Designing an antibody Fv against an Asteraceae GRF-type domain-containing protein

Target sequence: MYIPRICKCGLPTVLRTSWTATNPGRRFHCCSKPEQDSCGFNGFYDPPMCPRSVQIIPGLLRNINQVQEVATNNEKELQRSRIFYYSVGWCLECISC

Starting antibody: VH: EVQLVQSGAEVKKPGESLKISCKGSGYSSSNHQIGWVRQMPGKGLEWMGDIYIEEDYATYSEKFKVQVTISADKSISTAYLQWSSLKASDTAMYYCARVGEDYPKDSYEYFDYWGQGTLVTVSS VL: DIVMTQTPLSLSVTPGQPASISCRSSQSLLDINGVNLLHWYLQKPGQSPQLLIYKASNRASGVPDRFSGSGSGTDFTLKISRVEAEDVGVYYCSQTIELPFTFGQGTKVEIK

Structure prediction before any mutation:
């Protein structure tokens, strides 16, 4: 069970995950307020990351970004195909009368 | 007021040991990492490593990993950079810098405040 | 290692005129959350570096609004709308998306 710290603002902290190059995947205590009003970082929850993990995780994140970009491009190509299909369908319906 | 105060200039001979310091004040040291940056004479900036003082936990550039030791004393909010055996090629200006405290969502690293620098001169 | 290439390496500007510095990275600096981890520093003569711009386009506290950053992915630009005498020094771009963190070679800005 997570036991929050008390932030400067008096509210209990929440957990968030760091994706920085020096602490990738490491959870930390954070102010629970929205970003604009946040007191920010309140110390790490997880122990220091294994050095091997620090070396590996950024590459995995880069691969995920590349896969997401490919998926986004495929979605756009599918939408273009749907627009073409509907346009052709309208033309065929007009002719087939 | 955020301040990073570094130890004074050093003149050393090859083979000597050296430990330089960076003391932070005006902020909670448990909320920030400290980075070390080298600037060789007439050259640009090189990142050497970061340390989270609260944990005495350092992350090194592979280039510098076997050349220096980065350490901390959290009781006095101080980070250290140390050589066991200096070389003439270690002659440079060494800066410490604070990583910004922008950890509300995704913990981003940039150096928002810098120390005054410590000039290390290593000559026979 | 991510190589950061700045152009030009030296720039001589008449006071009051605009200046523009390019920074190009060998890999994308756009993280999984869509944030560009590219930062700009100024090192004035005889001084420590100081933060100008973080995350590509955000001005650091106390930085005049004549400084602006733009760009995304691998291609970034720092602009000074009207160069003043106090703006002389060496400008560095820096990435923090992967270890080791790396800097550009620097762009020296001088007044004519």
């Amino acid at each position: 069970m997570y036991i929050p710290r008390i932030c400067k603002c008096g509210l209990p902290t929440v957990l968030r995950t760091s994706w920085t190059a020096t602490n990738p995947g490491r959870r930390f205590h954070c102010c629970s307020k929205p970003e604009q009003d946040s007191c920010g970082f309140n110390g790490f929850y997880d122990p220091p990351m294994c050095p091997r993990s620090v070396q590996i995780i950024p590459g995995l994140l880069r691969n995920i970004n590349q896969v997401q970009e490919v998926a986004t491009n495929n979605e756009k190509e599918l939408q273009r195909s749907r627009i073409f299909y509907y346009s052709v369908g309208w033309c065929l319906e007009c002719i087939s009368c | 007021e955020v301040q990073l105060v570094q130890s004074g200039a050093e003149v050393k001979k090859p083979g000597e040991s050296l430990k330089i310091s960076c003391k932070g004040s005006g902020y909670s040291s448990s909320n920030h990492q400290i980075g070390w940056v080298r600037q060789m004479p007439g050259k640009g900036l090189e990142w050497m490593g970061d340390i989270y003082i609260e944990e005495d936990y350092a992350t090194y550039s592979e280039k510098f990993k076997v050349q220096v030791t980065i350490s901390a004393d959290k009781s006095i909010s101080t980070a250290y950079l140390q050589w066991s055996s200096l070389k003439a090629s270690d002659t440079a200006m060494y800066y410490c810098a604070r990583v910004g405290e922008d950890y509300p969502k995704d913990s981003y690293e940039y150096f928002d405040y810098w120390g005054q620098g410590t000039l290390v001169t290593v000559s026979s | 290692d991510i190589v950061m290439t700045q152009t030009p390496l030296s720039l001589s500007v008449t006071p009051g005129q605009p200046a523009s510095i390019s920074c190009r990275s060998s890999q994308s600096l756009l993280d999984i959350n869509g944030v560009n981890l590219l930062h700009w520093y100024l090192q004035k003569p005889g001084q420590s570096p100081q933060l100008l711009i973080y995350k590509a386009s955000n001005r650091a506290s106390g930085v005049p609004d004549r400084f602006s950053g733009s760009g995304s992915g691998t291609d970034f630009t720092l602009k000074i709308s009207r160069v003043e005498a106090e703006d002389v020094g060496v400008y560095y771009c820096s990435q923090t998306i992967e270890l080791p963190f790396t800097f550009g070679q620097g762009t020296k800005v001088e007044i004519k």

The site on this GRF-type protein includes a loop from Trp19 to Asn23, an aromatic patch of Phe28, Phe41 and Phe44, and the charged Arg26 and Arg62. Antibody residues are prefixed H: (heavy) or L: (light) and numbered sequentially along each chain; target residues have no prefix. Every structure and outcome here is computed, and none is measured.

1. What happens with H:Y57L + H:P104G + L:I32V, when H:Tyr57 contacts Pro48 and Met49, H:Pro104 meets Arg16 and Cys30, and L:Ile32 rests on Ile64 and Asn65? The design ranks about level with the start, which we keep. Hydrogen bonds to Met49 and Arg16 disappear, perhaps offset by a new one from H:Glu109 to the Ala21 backbone.

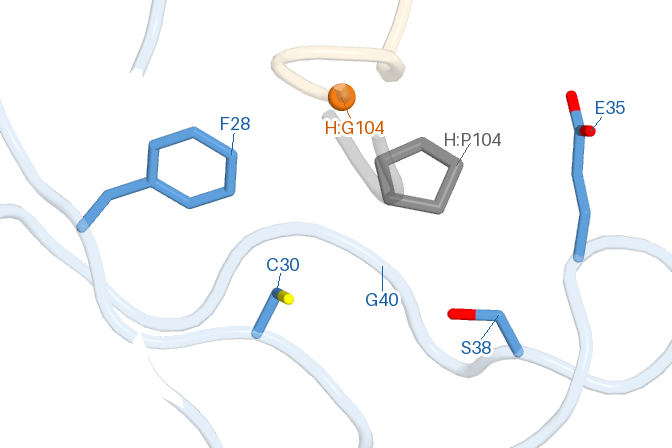
H:P104G near Phe28 and Cys30, with the old side chain gray, the new one orange and target residues blue. In every panel, a dashed line is a polar contact in that particular model; the text counts only contacts that most of the models share.

2. H:Tyr103 lies against Phe28 and Phe41, and H:Glu109 hydrogen-bonds to Thr20 and Thr22, so how does H:Y103N + H:E109K fare? It scores below the start. No reliable placement emerges, so we can only infer that losing the ring, the hydrogen-bond acceptor or both is costly.

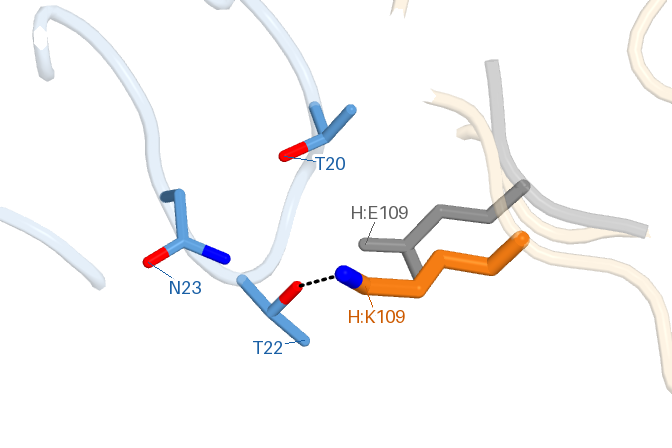
H:E109K beside Thr20, Thr22 and Asn23.

3. What about H:P104G + L:F101Y, changing the proline at Arg16 and Cys30 and the ring on Ala21 and Thr22? The ranking hardly moves, and the start stays. Glycine only grazes the target and tyrosine keeps Ala21, suggesting that the proline's contacts are dispensable.

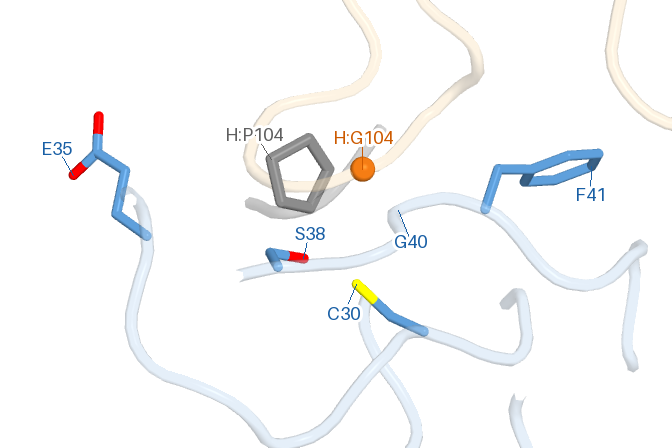
H:P104G near Cys30 and Phe41.

4. H:Lys105 brushes Arg16 and Phe28, and H:Ser107 brushes Ser18 and Thr20; what if both change along with the tyrosine on the aromatic patch, in H:Y103F + H:K105P + H:S107D? This step scores much like the start and is set aside. The ring shifts to Glu35, Ser38 and Gly40, the other new residues contact little, and L:Gln27 hydrogen-bonds to Arg62, apparently an even trade.

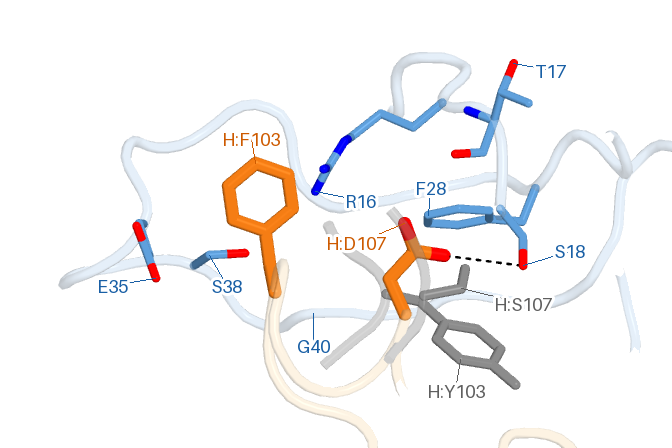
H:Y103F + H:S107D near Ser18, Phe28 and Glu35, with the old binder laid onto the new pose.

5. How does H:G100Y + H:Y103F + H:P104G do, replacing a glycine without lasting contact, the tyrosine on Phe28 and Phe41, and the proline at Arg16 and Cys30? It ranks higher and becomes the best design so far. H:Phe103 reaches Phe44 too, while H:Tyr52 gains a hydrogen bond to Asn23 and H:Glu109 one to the Ala21 backbone. H:Tyr100 finds no steady partner, so the replacements may work together by reshaping their loop.

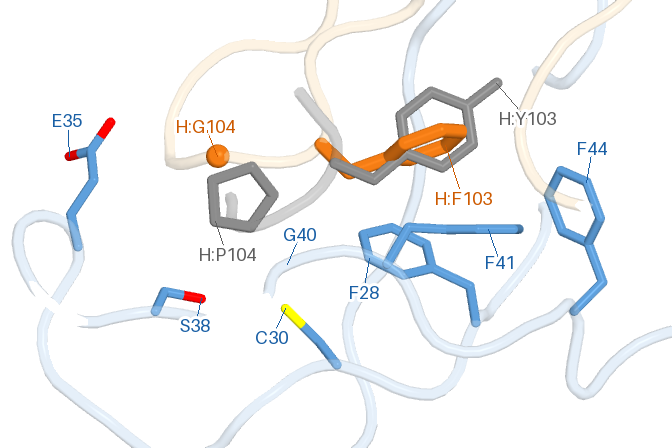
H:Y103F + H:P104G near Phe28, Phe41 and Phe44.

6. With H:Phe103 on the aromatic patch, H:Tyr108 skimming Thr20 and L:Ile97 skimming Ala21, what comes of H:F103Y + H:Y108F + L:I97K? It scores below the best design so far. All three positions keep their contacts, and changes elsewhere are mixed, leaving the drop unexplained.

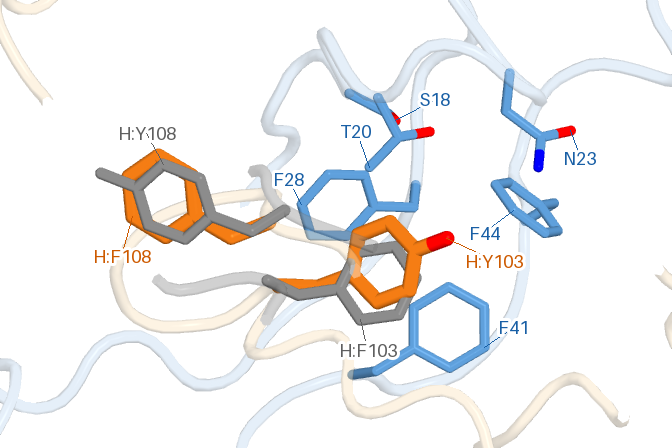
H:F103Y + H:Y108F with Thr20, Phe28, Phe41 and Phe44.

7. H:Ser107 now rests on Trp19, and L:Phe101 on Ala21 and Thr22; where does H:S107H + L:F101N land? It ranks lower. Histidine hydrogen-bonds to Ser18 and reaches Thr20 and Phe44, but asparagine makes no lasting contact. Losing the light-chain ring probably outweighs the gains.

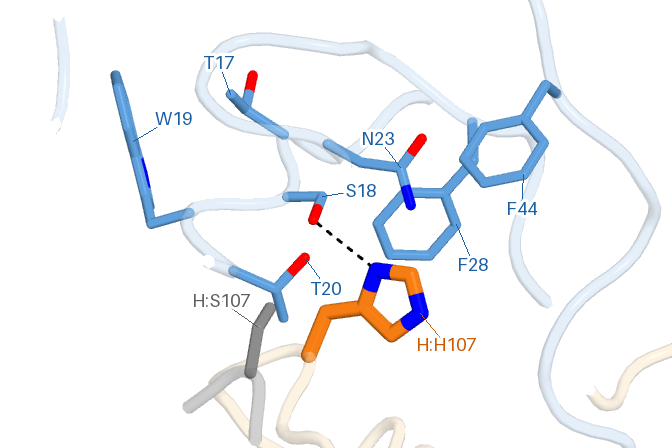
H:S107H among Ser18, Trp19, Thr20 and Phe44.

8. What follows from H:Y52W + L:L99W + L:F101H, given that H:Tyr52 meets Asn23 and Phe44 and both light-chain residues cover Ala21 and Thr22? The design scores far below the best design so far and cannot be placed with confidence. Two bulky tryptophans may crowd the site, though the more polar histidine could also contribute.

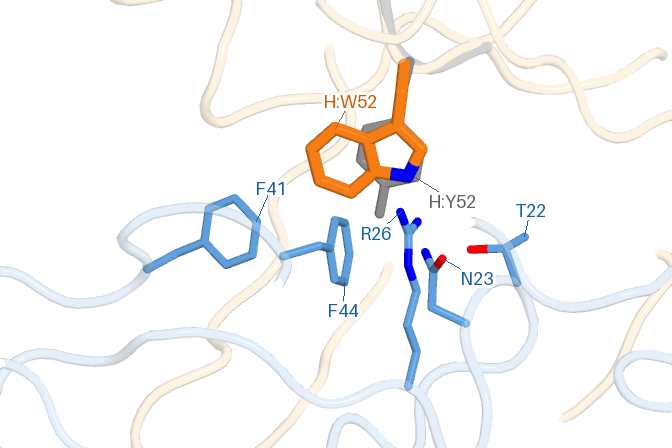
H:Y52W near Asn23, Arg26 and Phe44.

9. L:Ile32 touches Ile64, and L:Leu99 touches Ala21 and Thr22, so what does L:I32K + L:L99S do? The result ranks lower. Lysine lies against Trp19 instead, and serine scarcely reaches Ala21. The loss of nonpolar packing is a likely cause.

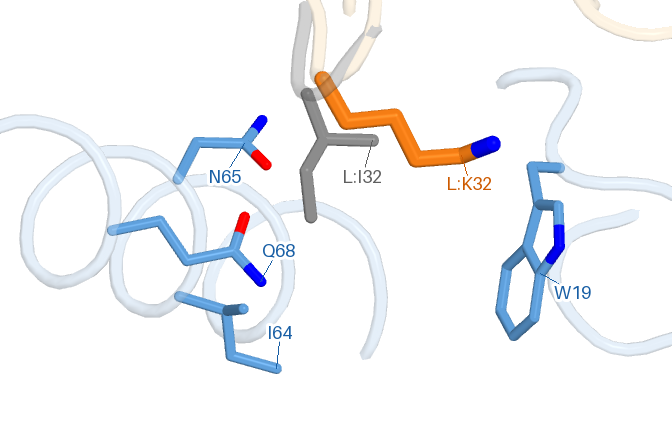
L:I32K with Trp19, Ile64 and Asn65.

10. And H:Y52D + H:F103Y, which alters the tyrosine at Asn23 and Phe44 and the ring on the aromatic patch? It roughly ties with the best design so far and is not kept. Aspartate only grazes Phe44, while H:Tyr103 holds the patch and adds Ser18. The ring at H:52 seems expendable, and a hydroxyl at H:103 tolerable.

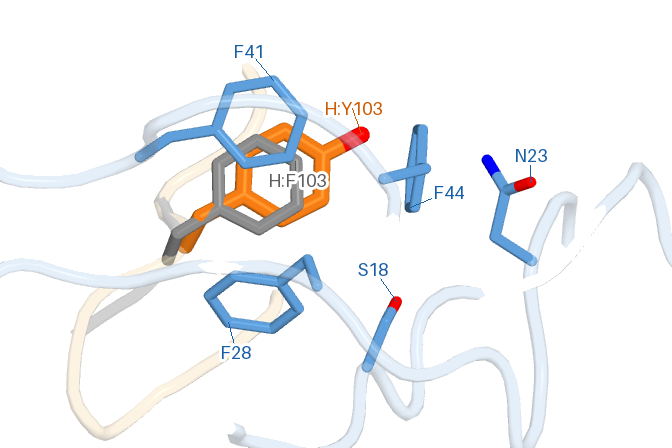
H:F103Y with Ser18, Phe28, Phe41 and Phe44.

11. What should we expect from H:D102N + H:K105A, when H:Asp102 has no stable target contact and H:Lys105 just brushes Glu35? The pair scores above the best design so far and is carried forward. Asparagine still has no steady partner, and alanine lightly touches Arg16 and Glu35. Two charges leave the loop, but the contacts do not explain the gain.

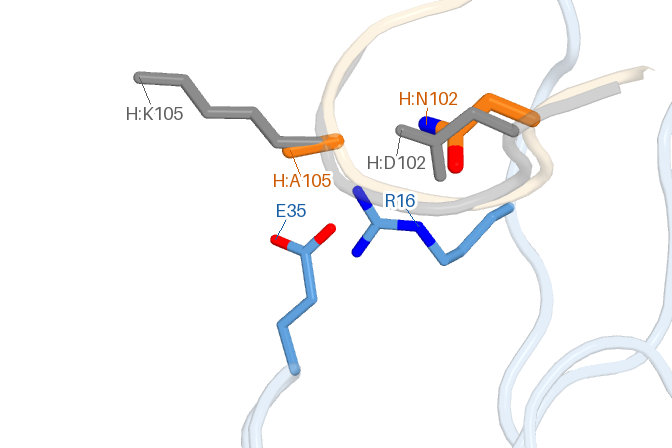
H:D102N + H:K105A with Arg16 and Glu35.

12. H:Gln33 hydrogen-bonds to Thr22, H:Tyr52 meets Asn23 and Phe44, and H:Val99 has no steady partner; how does H:Q33T + H:Y52N + H:V99L compare? It ranks higher, giving a new best design so far. The old hydrogen bonds at H:33 and H:52 go, H:Leu99 grazes Thr22, and H:Glu55 settles against Pro48. Smaller residues at H:33 and H:52 may let their neighbours fit better, but no replacement is tested alone.

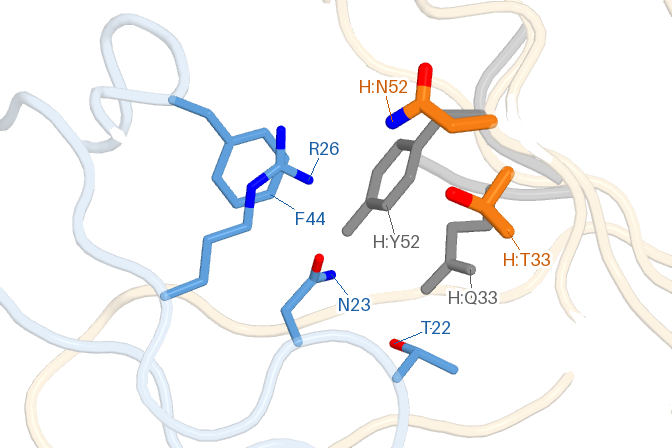
H:Q33T + H:Y52N near Thr22, Asn23 and Phe44.

13. Where does H:N31H + H:S107R + L:L99D lead, with H:Asn31 on Phe41, H:Ser107 hydrogen-bonded to the Trp19 backbone, and L:Leu99 on Ala21 and Val54? This step ranks far lower. Histidine keeps Phe41, arginine loses the hydrogen bond, and aspartate hardly reaches its nonpolar neighbours. A charge there is plausibly costly, echoing the polar serine of step 9, though the other replacements may share the blame.

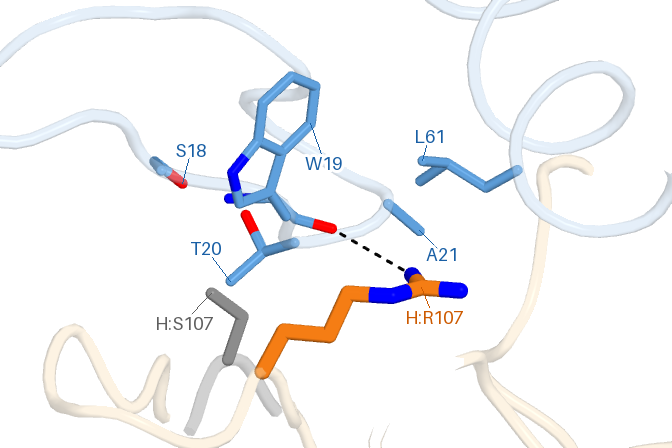
H:S107R near Trp19 and Thr20.

14. H:Tyr57 lies on Pro48 and hydrogen-bonds to the Met49 backbone, while H:Phe103 covers the aromatic patch; what does H:Y57I + H:F103I bring? It scores far below the best design so far. Both isoleucines keep the packing partners, but the Met49 bond is gone. Since steps 1 and 3 lose that bond without a drop, the missing ring at H:103 or isoleucine's branched shape may matter more.

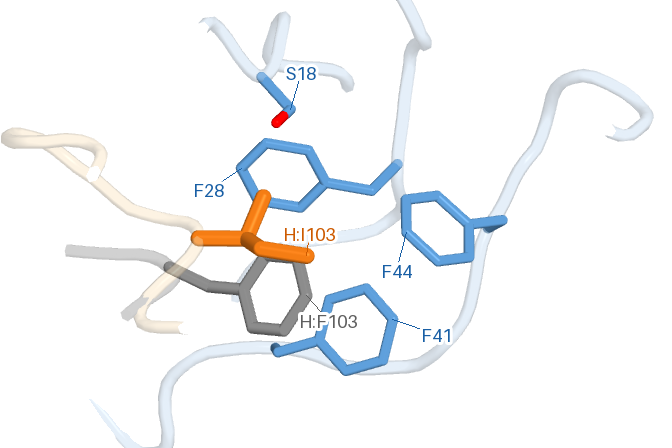
H:F103I against Ser18, Phe28, Phe41 and Phe44.

15. What of H:E101F + H:A105P + H:S107E, where H:Glu101 hydrogen-bonds to Thr20 and Asn23, H:Ala105 skims Glu35, and H:Ser107 contacts Trp19 and Thr20? The design ranks far lower. Phenylalanine meets Thr22, proline meets Glu35, and the new glutamate keeps the Trp19 backbone bond. Losing the hydrogen bonds of H:Glu101 is one likely cost, as phenylalanine cannot supply them.

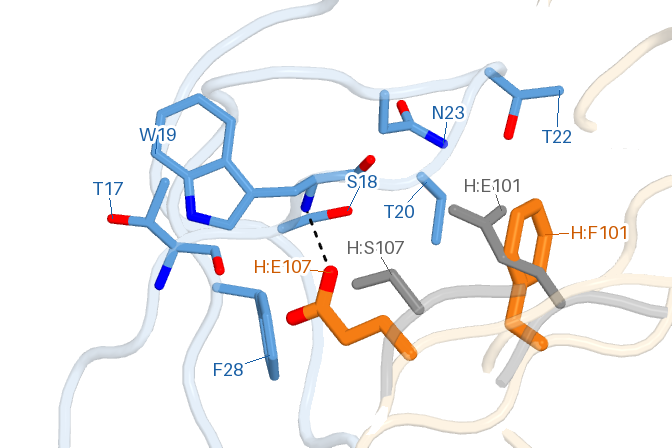
H:E101F + H:S107E around Trp19, Thr20, Thr22 and Asn23.

16. H:Glu55 forms a salt bridge with Arg26 and touches Pro48, while L:Ile97 brushes Ala21 and Pro58; how does H:E55R + L:I97V turn out? It scores far below the best design so far. Valine keeps the same faint contacts, but arginine puts a positive charge close to Arg26, making repulsion the likeliest reason.

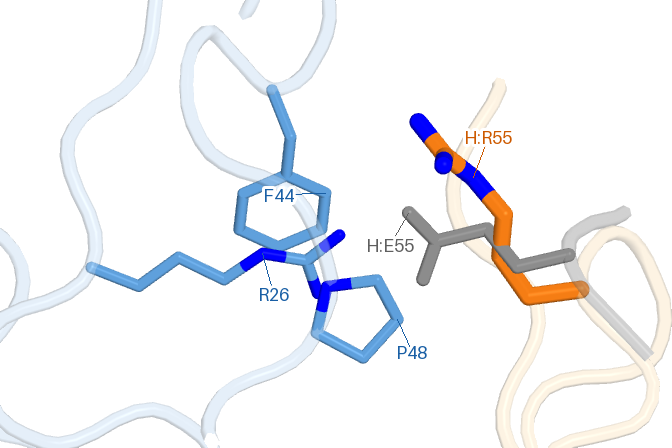
H:E55R near Arg26 and Pro48.

The best design overall comes from step 12 and carries H:Q33T + H:Y52N + H:V99L + H:G100Y + H:D102N + H:Y103F + H:P104G + H:K105A. It ranks far higher than the start, and its interface is predicted with moderate confidence.

Final antibody: VH: EVQLVQSGAEVKKPGESLKISCKGSGYSSSNHTIGWVRQMPGKGLEWMGDINIEEDYATYSEKFKVQVTISADKSISTAYLQWSSLKASDTAMYYCARLYENFGADSYEYFDYWGQGTLVTVSS VL: DIVMTQTPLSLSVTPGQPASISCRSSQSLLDINGVNLLHWYLQKPGQSPQLLIYKASNRASGVPDRFSGSGSGTDFTLKISRVEAEDVGVYYCSQTIELPFTFGQGTKVEIK

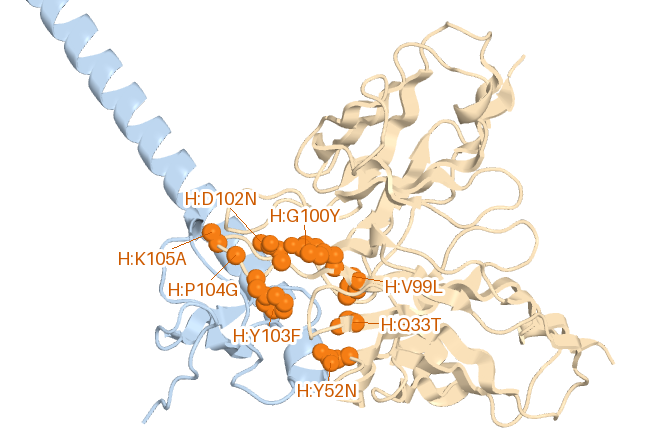
The whole final complex, with the target pale blue, the binder pale orange and side chains that differ from the start as orange spheres.

What, then, does this target want? Because the replacements come in groups, each preference is an inference. The predictions favor an aromatic ring at H:103 against Phe28, Phe41 and Phe44, and acidic residues facing the arginines: H:Glu55 at Arg26 and, though never varied, L:Glu98 at Arg62. Along the loop from Trp19 to Asn23, they favor hydrogen bonding from H:Glu101, H:Ser107 and H:Glu109, with leucine at L:99 and phenylalanine or tyrosine at L:101 covering Ala21. H:Tyr57 on Pro48 and L:Ile32 on Ile64 add packing, while H:52 can be small and H:102 and H:105 uncharged. The predictions argue against a positive charge at H:55 or H:109, polar replacements at L:99, asparagine or histidine at L:101, and giving up the ring at H:103.